Our target was a mitogen-activated protein kinase kinase kinase, or possibly one domain of it, from the flowering-plant group Pentapetalae. The site was a mostly helical surface mixing greasy and charged side chains.

The target's sequence: MNIWQSDRRRHVIANWEKGRLLGRGSFGSVYEGYAAGGFFFAVKEVQLLDQGNQEIQTKQCIYQIEQEIALLSQFNHPNIVQYYGTDKDEAKLYIFLELVSSGSLAEIYSRYHLKDSQVAAYTRQILHGLKYLHEHNVIHRDIKCANILVNVGGTVRLADFGLAKVTEFNNLIKSCKGTPCWMAPEVVNPKRRGGYGLPADIWSLGCTVLEMLIRRRPYSHLEPAQVLYRIGIGEPPPVPDFLSGLSQDFILKCLQVNPDDRPTAAELLDHPFLRRSSHA

The starting design, a 66-residue minibinder: MLNFSKEDQEEFKREMRELFRHLLENEPEYIEPFLDWLRGFGDYVDGINELVEELEEEDREYRRRR

Predicted starting complex, target first:
């Protein structure tokens, strides 16, 4: 019996209050939440899609999101942000999440130059979280430094996994205005009809390691629309020659255009870039 | 696939025209790969084939003047 799973399933959030704004993302605003029983959590607000569509279509969309979150709330791992459930009112869907207070890897690399050993330590933890998700057939779909949270103790947690599923292609079209920089070629290739798998996360993981090392988004020399077509035709982001040979090799193995050529998360955990430094 | 509004589709086509003209002037080696990729949106965006044909003619006219 796993006592962790028992404790997670007892987190039913009722009689809660919305607190301060924590941030804004592509899927809505994130607030601090405070619940009966005295604990704090994060609340993501999603505007309900009622644009003159038939009521049945609107209810079906909301139901699909609720079912996805219910499924995701069953997963528990030290390197993922836990989903607690949902609530809704006439205007909004609320998604309840574990509160992680320290900030993202994007904020960290903006303030600090990370050594290879530090990038490797973070990447190892990302891969443990990703391996867990992939073993449960969960595609994250949005791996990037901004979605990787770090707590005070240095533990990495993957955030926002699974949320992009419903509006994936609409997000792609709007990404001409956004930053599609971590998307795999098969994600932006219309001939694939959005049918990508677990290897798409491995491409995004490679982009994320690159991001930490160069301290900028992949394709930082290009406008978002240019990024979209470059990825779509199979051109990976540049990997600078000044990076160490091991980091370059790691990244390039992830950035293979053919998803079948990319290693799994488990295989990447054995890559020499991630080996802890030997002390002679 | 999710439905695109007509407004989103027209904005996408405008962005693709602007991008094409950038490629024509600055990175002409990307013209053929770009148009091939753009054709793939035919099932999602109305008028993509017409757009590609328009851009192919614009490319031919540009090259004739050069």
């Amino acid at each position: 019996m796993n006592i962790w799973q028992s404790d997670r399933r007892r987190h039913v959030i009722a009689n809660w209050e919305k607190g301060r704004l924590l941030g804004r993302g592509s899927f809505g605003s994130v607030y601090e939440g405070y619940a009966a029983g005295g604990f704090f959590f994060a609340v993501k607000e999603v505007q309900l899609l009622d644009q003159g569509n038939q009521e049945i279509q609107t209810k079906q969309c909301i139901y699909q999101i609720e079912q996805e979150i219910a499924l995701l709330s069953q997963f528990n791992h030290p390197n993922i942000v836990q989903y607690y459930g949902t609530d809704k009112d006439e205007a909004k869907l609320y998604i309840f999440l574990e509160l992680v207070s320290s900030g993202s890897l994007a904020e960290i690399y903006s303030r600090y130059h990370l050594k290879d050993s530090q990038v490797a330590a973070y990447t190892r933890q990302i891969l443990h979280g990703l391996k867990y998700l992939h073993e449960h057939n969960v595609i994250h779909r949005d791996i990037k430094c901004a979605n990787i949270l770090v707590n005070v103790g240095g533990t990495v947690r993957l955030a926002d996994f699974g949320l992009a599923k419903v509006t994936e292609f609409n997000n792609l079209i709007k990404s001409c205005k956004g930053t599609p920089c971590w998307m795999a070629p098969e994600v932006v290739n219309p001939k694939r009809r959005g049918g990508y798998g677990l290897p798409a996360d491995i491409w995004s993981l490679g982009c994320t390691v690159l991001e930490m090392l160069i301290r900028r988004r992949p394709y930082s020399h290009l406008e978002p629309a240019q990024v979209l077509y470059r990825i779509g035709i199979g051109e990976p982001p540049p990997v600078p020659d000044f990076l160490s040979g091991l980091s370059q090799d790691f990244i390039l193995k992830c950035l293979q255009v053919n998803p079948d050529d990319r290693p799994t998360a488990a295989e990447l955990l054995d890559h020499p870039f991630l080996r802890r430094s030997s002390h002679a | 696939m999710l439905n695109f509004s007509k407004e989103d589709q027209e904005e996408f086509k405008r962005e693709m025209r602007e991008l094409f003209r950038h490629l024509l002037e600055n990175e002409p080696e990307y013209i053929e790969p770009f148009l091939d990729w753009l054709r793939g949106f035919g099932d999602y965006v109305d008028g993509i084939n017409e757009l590609v044909e328009e851009l192919e003619e614009e490319d031919r006219e540009y090259r004739r003047r050069r």

Every structure and binding outcome here was computed, and none was measured.

At the outset, the binder's N-terminal loop lay against the target's Phe169 and Ile173, and its first helix ran past Lys177 and Gln226. Its second helix covered the target's Pro190, Tyr229 and Ile233.

The first mutant combined L2G, F34Y, F41L and Y44E, and the predicted verdict was destabilizing for binding. The binder's Leu2 had no lasting contact, but Phe34 had rested on the target's Tyr229, Phe41 on Pro190, and Tyr44 on Phe169, Pro190 and Arg193. The mutant could not be placed reliably. Losing rings around Pro190 may have hurt, though the swaps cannot be separated.

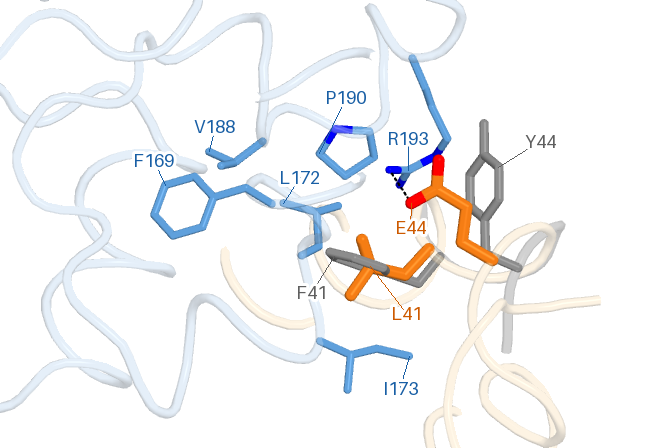
Y44E and F41L near the target's Phe169, Pro190 and Arg193, with old side chains gray, new ones orange and target residues blue. Each close-up shows one of several predicted models, with close polar atoms joined by dashes; the discussion ignores those that don't recur across predictions.

Under H22W, predicted affinity held steady. In the binder's first helix, a hydrogen bond to the target's Gln226 gave way to tryptophan packing, while the binder's Leu19 lost touch with that glutamine. The trade seemed even, and we kept the starting design.

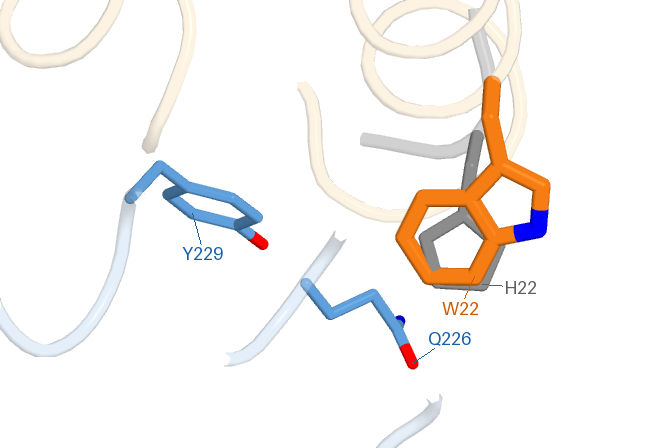
H22W beside the target's Gln226 and Tyr229.

Mutant R39E behaved, in the model, like the best design so far. Neither side chain at this second-helix position held on to the target, which probably explains why reversing the charge mattered so little.

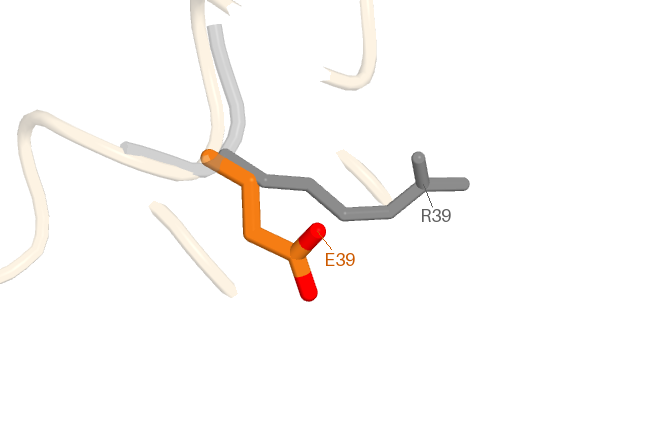
R39E, with no target residue close enough to draw.

F41V appeared detrimental to predicted binding. The binder's phenylalanine had lain against the target's Pro190, and with valine no dependable pose emerged. Aromatic faces stack well on proline, whereas valine is short and less comfortable in a helix.

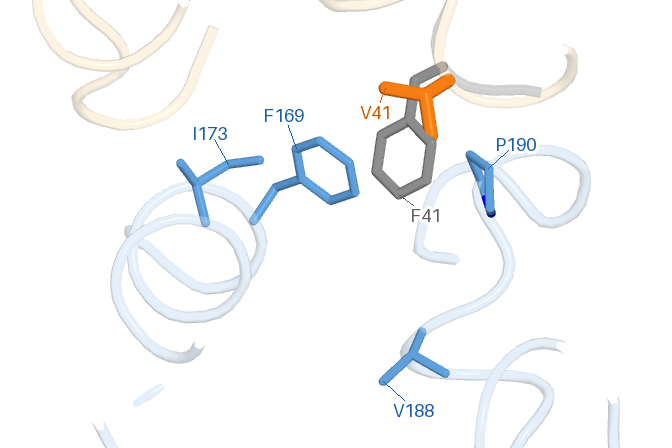
F41V laid onto the earlier design's pose, near the target's Phe169, Ile173, Val188 and Pro190.

The mutant with E11N, F12L, E15F and E27A was predicted to be a far weaker binder. The binder's Glu11 and Glu27 had formed salt bridges with the target's Lys177 and Arg230, Phe12 had leaned on Cys176, and Glu15 had only grazed the surface. Its position became uncertain. Stripping acids from beside basic residues was a plausible cause, but no swap was tested alone.

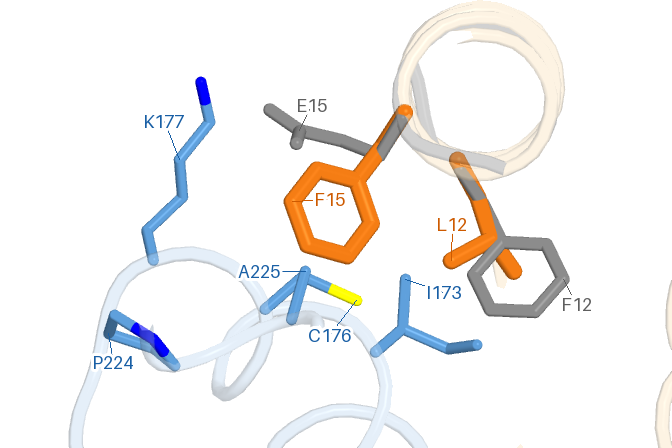
E15F and F12L laid onto the earlier design's pose, near the target's Ile173, Cys176, Lys177 and Ala225.

With F41H, interaction with the target was computed to be disfavoured. Histidine kept a ring where the binder had met the target's Pro190, yet gave no trustworthy pose. Presumably this ring was too small and polar.

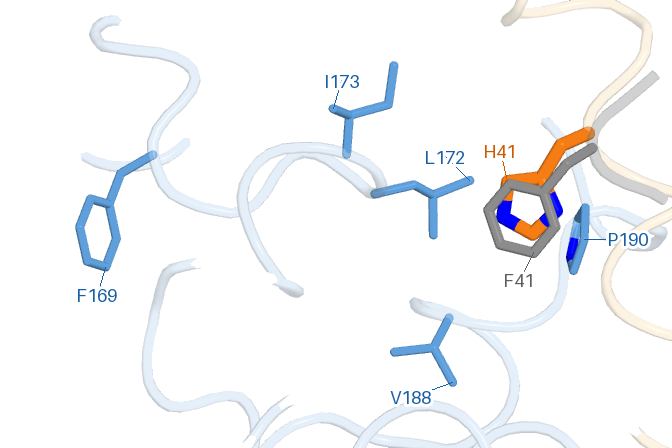
F41H near the target's Leu172, Ile173, Val188 and Pro190.

For Y30H, the predicted verdict was strongly stabilizing for binding. The tyrosine in the binder's second helix had touched the target's Tyr229, Ile233 and Glu235, hydrogen-bonding to the last. Histidine concentrated on Tyr229, both packing and hydrogen-bonding there, so a compact polar ring perhaps fitted better. Elsewhere, the binder's Asp8 reached the target's Lys174, while Phe4 left Phe169, Leu23 left Tyr229, and Trp37 lost its bond to the Val188 backbone. This became the best design so far.

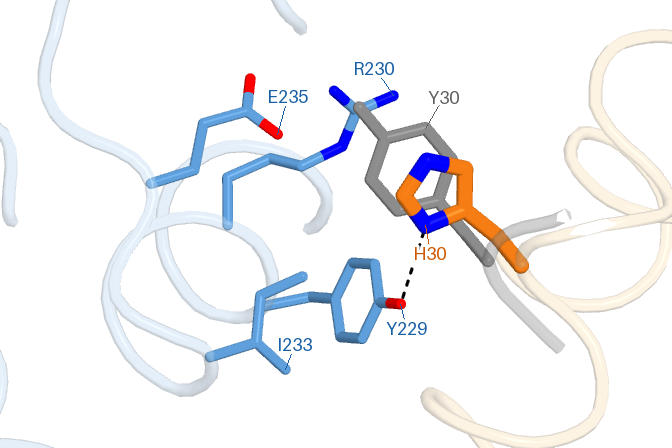
Y30H among the target's Tyr229, Arg230, Ile233 and Glu235.

Under F41Y, made on that new background, predicted affinity went down. The binder's tyrosine kept phenylalanine's contacts with the target's Ile173 and Pro190 and added a hydrogen bond to the Val188 backbone. The contacts did not explain the loss.

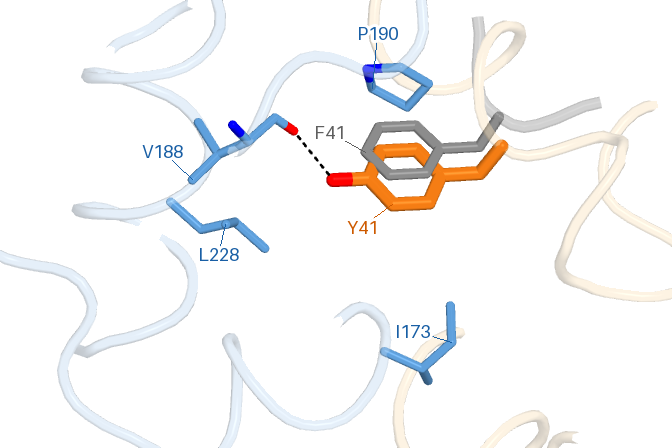
F41Y among the target's Ile173, Val188, Pro190 and Leu228.

Mutant L2I behaved as a predicted equal of the best design so far. Unlike leucine, isoleucine settled against the target's Phe169, and the binder's Phe4 returned there too. Contacts from a possibly mobile terminus may have been worth little, and we left the swap behind.

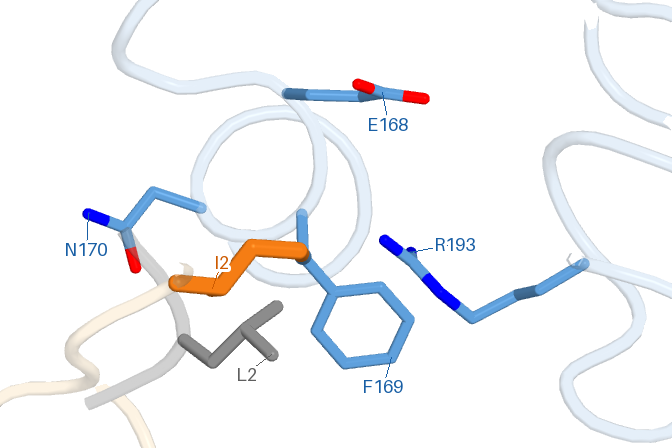
L2I near the target's Glu168, Phe169, Asn170 and Arg193.

F34Y appeared to harm modelled binding. Both rings sat against the target's Tyr229 from the binder's second helix, so the contacts offered no explanation. One possibility was that the hydroxyl gave up water without finding a partner.

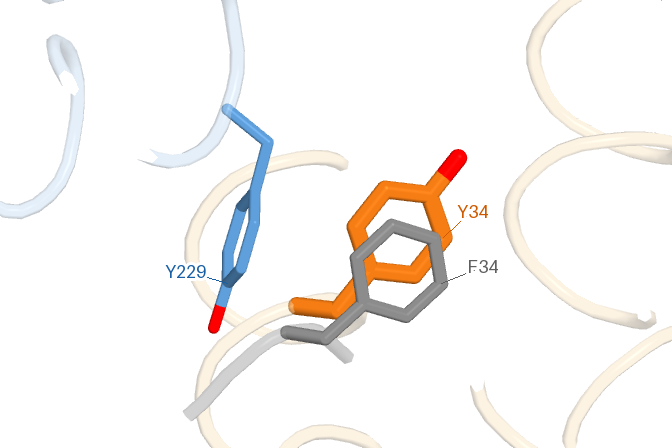
F34Y beside the target's Tyr229.

F41E was predicted to make a much weaker binder. The binder's phenylalanine had covered the target's Ile173 and Pro190, and the glutamate mutant found no convincing placement. Pressing a charge against that nonpolar patch was probably costly.

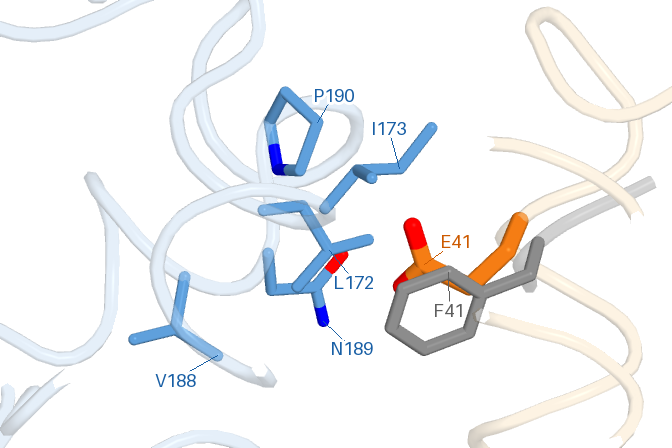
F41E near the target's Leu172, Ile173, Val188 and Pro190.

With W37F, interaction with the target was favoured in the prediction. The smaller ring in the binder's second helix kept tryptophan's contacts with the target's Leu228, Tyr229 and Gly232, and added Asn189. It may have let the helix seat better, since the binder's Asp36 gained a backbone hydrogen bond with the target's Lys191, and Phe4 and Tyr44 met Phe169. Although the binder's Glu11 lost its salt bridge and His22 its hydrogen bond, we carried W37F forward alongside Y30H.

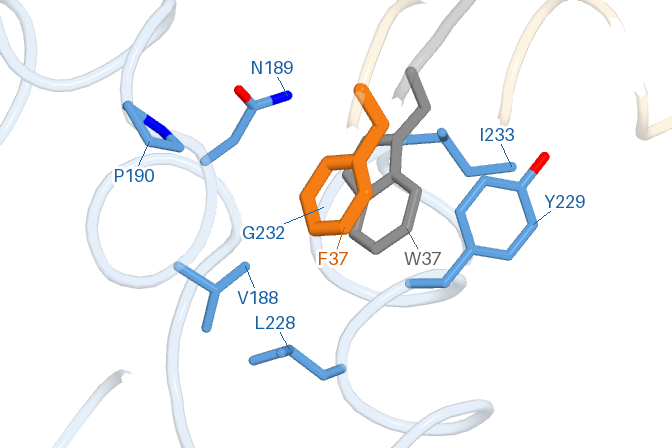
W37F among the target's Asn189, Leu228, Tyr229 and Gly232.

For F4L, H30Y, F37W and R39E together, the computed verdict was strongly destabilizing for binding. The binder's Leu4 kept the target's Ile173 but lost Phe169 and Asn170, and Tyr30 exchanged histidine's hydrogen bonds to Tyr229 for one to Glu235. Trp37 bonded to the target's Val188 backbone again, and Glu39 formed a salt bridge with Lys191, which arginine had merely brushed. Undoing both earlier gains probably outweighed these new bonds.

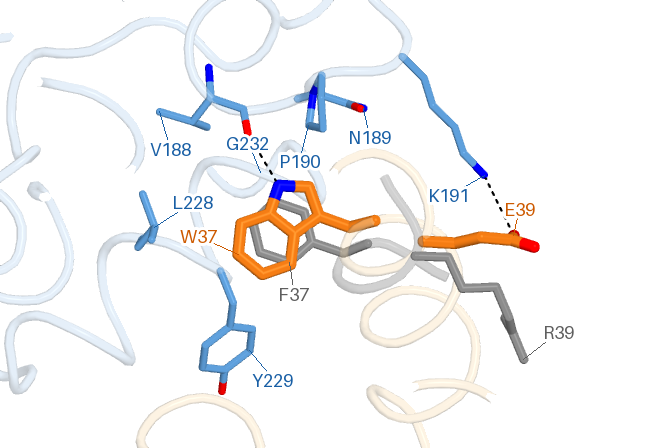
F37W and R39E near the target's Val188, Lys191, Leu228 and Tyr229.

Under H22A, E27R, P33R and D36P, predicted affinity fell sharply. The binder's Ala22 gave up a faint contact with the target's Gln226, and Arg33 lay against Ile233, which proline had only skimmed. Arg27 replaced a salt bridge with a like charge beside the target's Arg230, while Pro36 lost the salt bridge and backbone bond with Lys191. Repulsion and a new proline within a helix were both suspects, though neither was isolated.

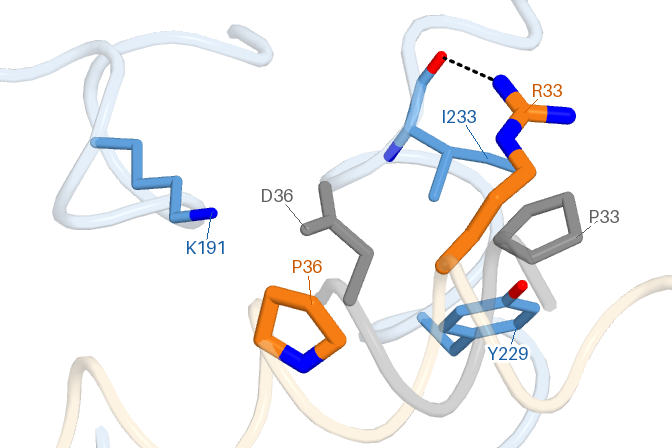
P33R and D36P near the target's Lys191, Tyr229 and Ile233.

The mutant carrying L19Q, E27M, F37A and Y44A behaved as a severely compromised binder in the model. The binder's Leu19 had covered the target's Ala225, Gln226 and Tyr229, and Glu27 had paired with Arg230. Phe37 had nestled by the target's Leu228 and Gly232, and Tyr44 by Phe169 and Pro190. No credible pose remained, probably because so much of the interface went at once.

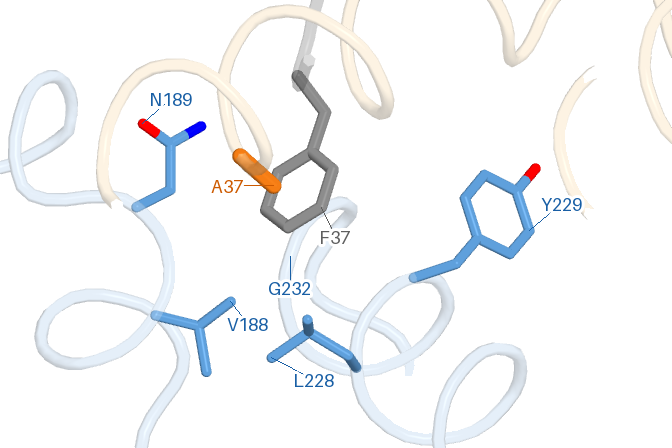
F37A near the target's Asn189, Leu228, Tyr229 and Gly232.

The combination of F4A, H22W, F41Y and Y62F appeared beneficial to predicted binding. The binder's Ala4 retained only the target's Ile173, Trp22 grazed Gln226 as histidine had, and position 62, in the third helix, stayed clear of the target. Tyr41 kept the target's Leu172 and Pro190, adding Ile173 and a hydrogen bond to the Val188 backbone. Nearby, the binder's Tyr44 shifted from the target's Phe169 to Leu172, while Met16 met Ala225 and His30 bonded to Arg230. F41Y alone had hurt on an earlier background, so context may have mattered, and no single swap could take the credit. We kept all four.

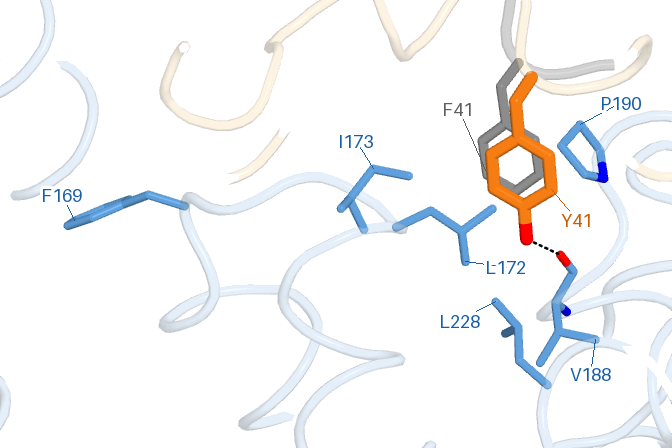
F41Y among the target's Leu172, Ile173, Val188 and Pro190.

That mutant was the best overall. It carried F4A, H22W, Y30H, W37F, F41Y and Y62F, and was predicted to bind far better than the start, with a confidently modelled interface.

The final sequence: MLNASKEDQEEFKREMRELFRWLLENEPEHIEPFLDFLRGYGDYVDGINELVEELEEEDREFRRRR

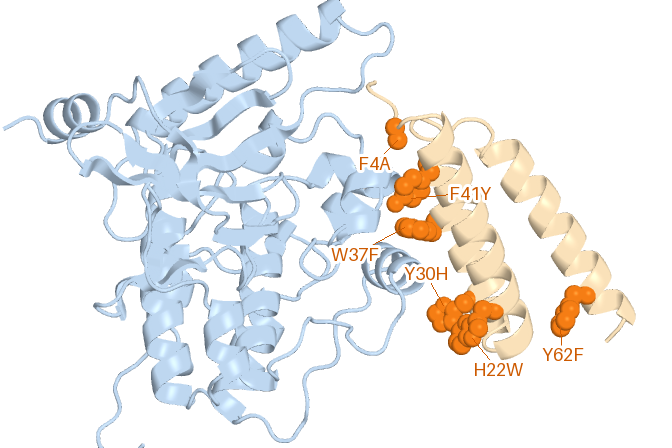
The whole final complex, with the target pale blue, the binder pale orange and side chains that differ from the start as orange spheres.

So what did this target want? The predictions favoured rings along the binder's second helix: histidine at 30 to hydrogen-bond with the target's Tyr229, phenylalanine at 34 against the same residue, and phenylalanine over tryptophan at 37, by Leu228 and Gly232. Position 41 needed a large aromatic ring over the target's Ile173 and Pro190, with tyrosine succeeding only alongside other swaps.

With less direct evidence, they favoured keeping the binder's Leu19 and Tyr44 for packing, and acids at 11, 27 and 36 facing the target's Lys177, Arg230 and Lys191. Binder positions 2, 22 and 39 tolerated the single swaps tried. They argued against valine, histidine or glutamate at 41, tyrosine at 30 or 34, and, more tentatively, a positive charge at 27 or proline at 36.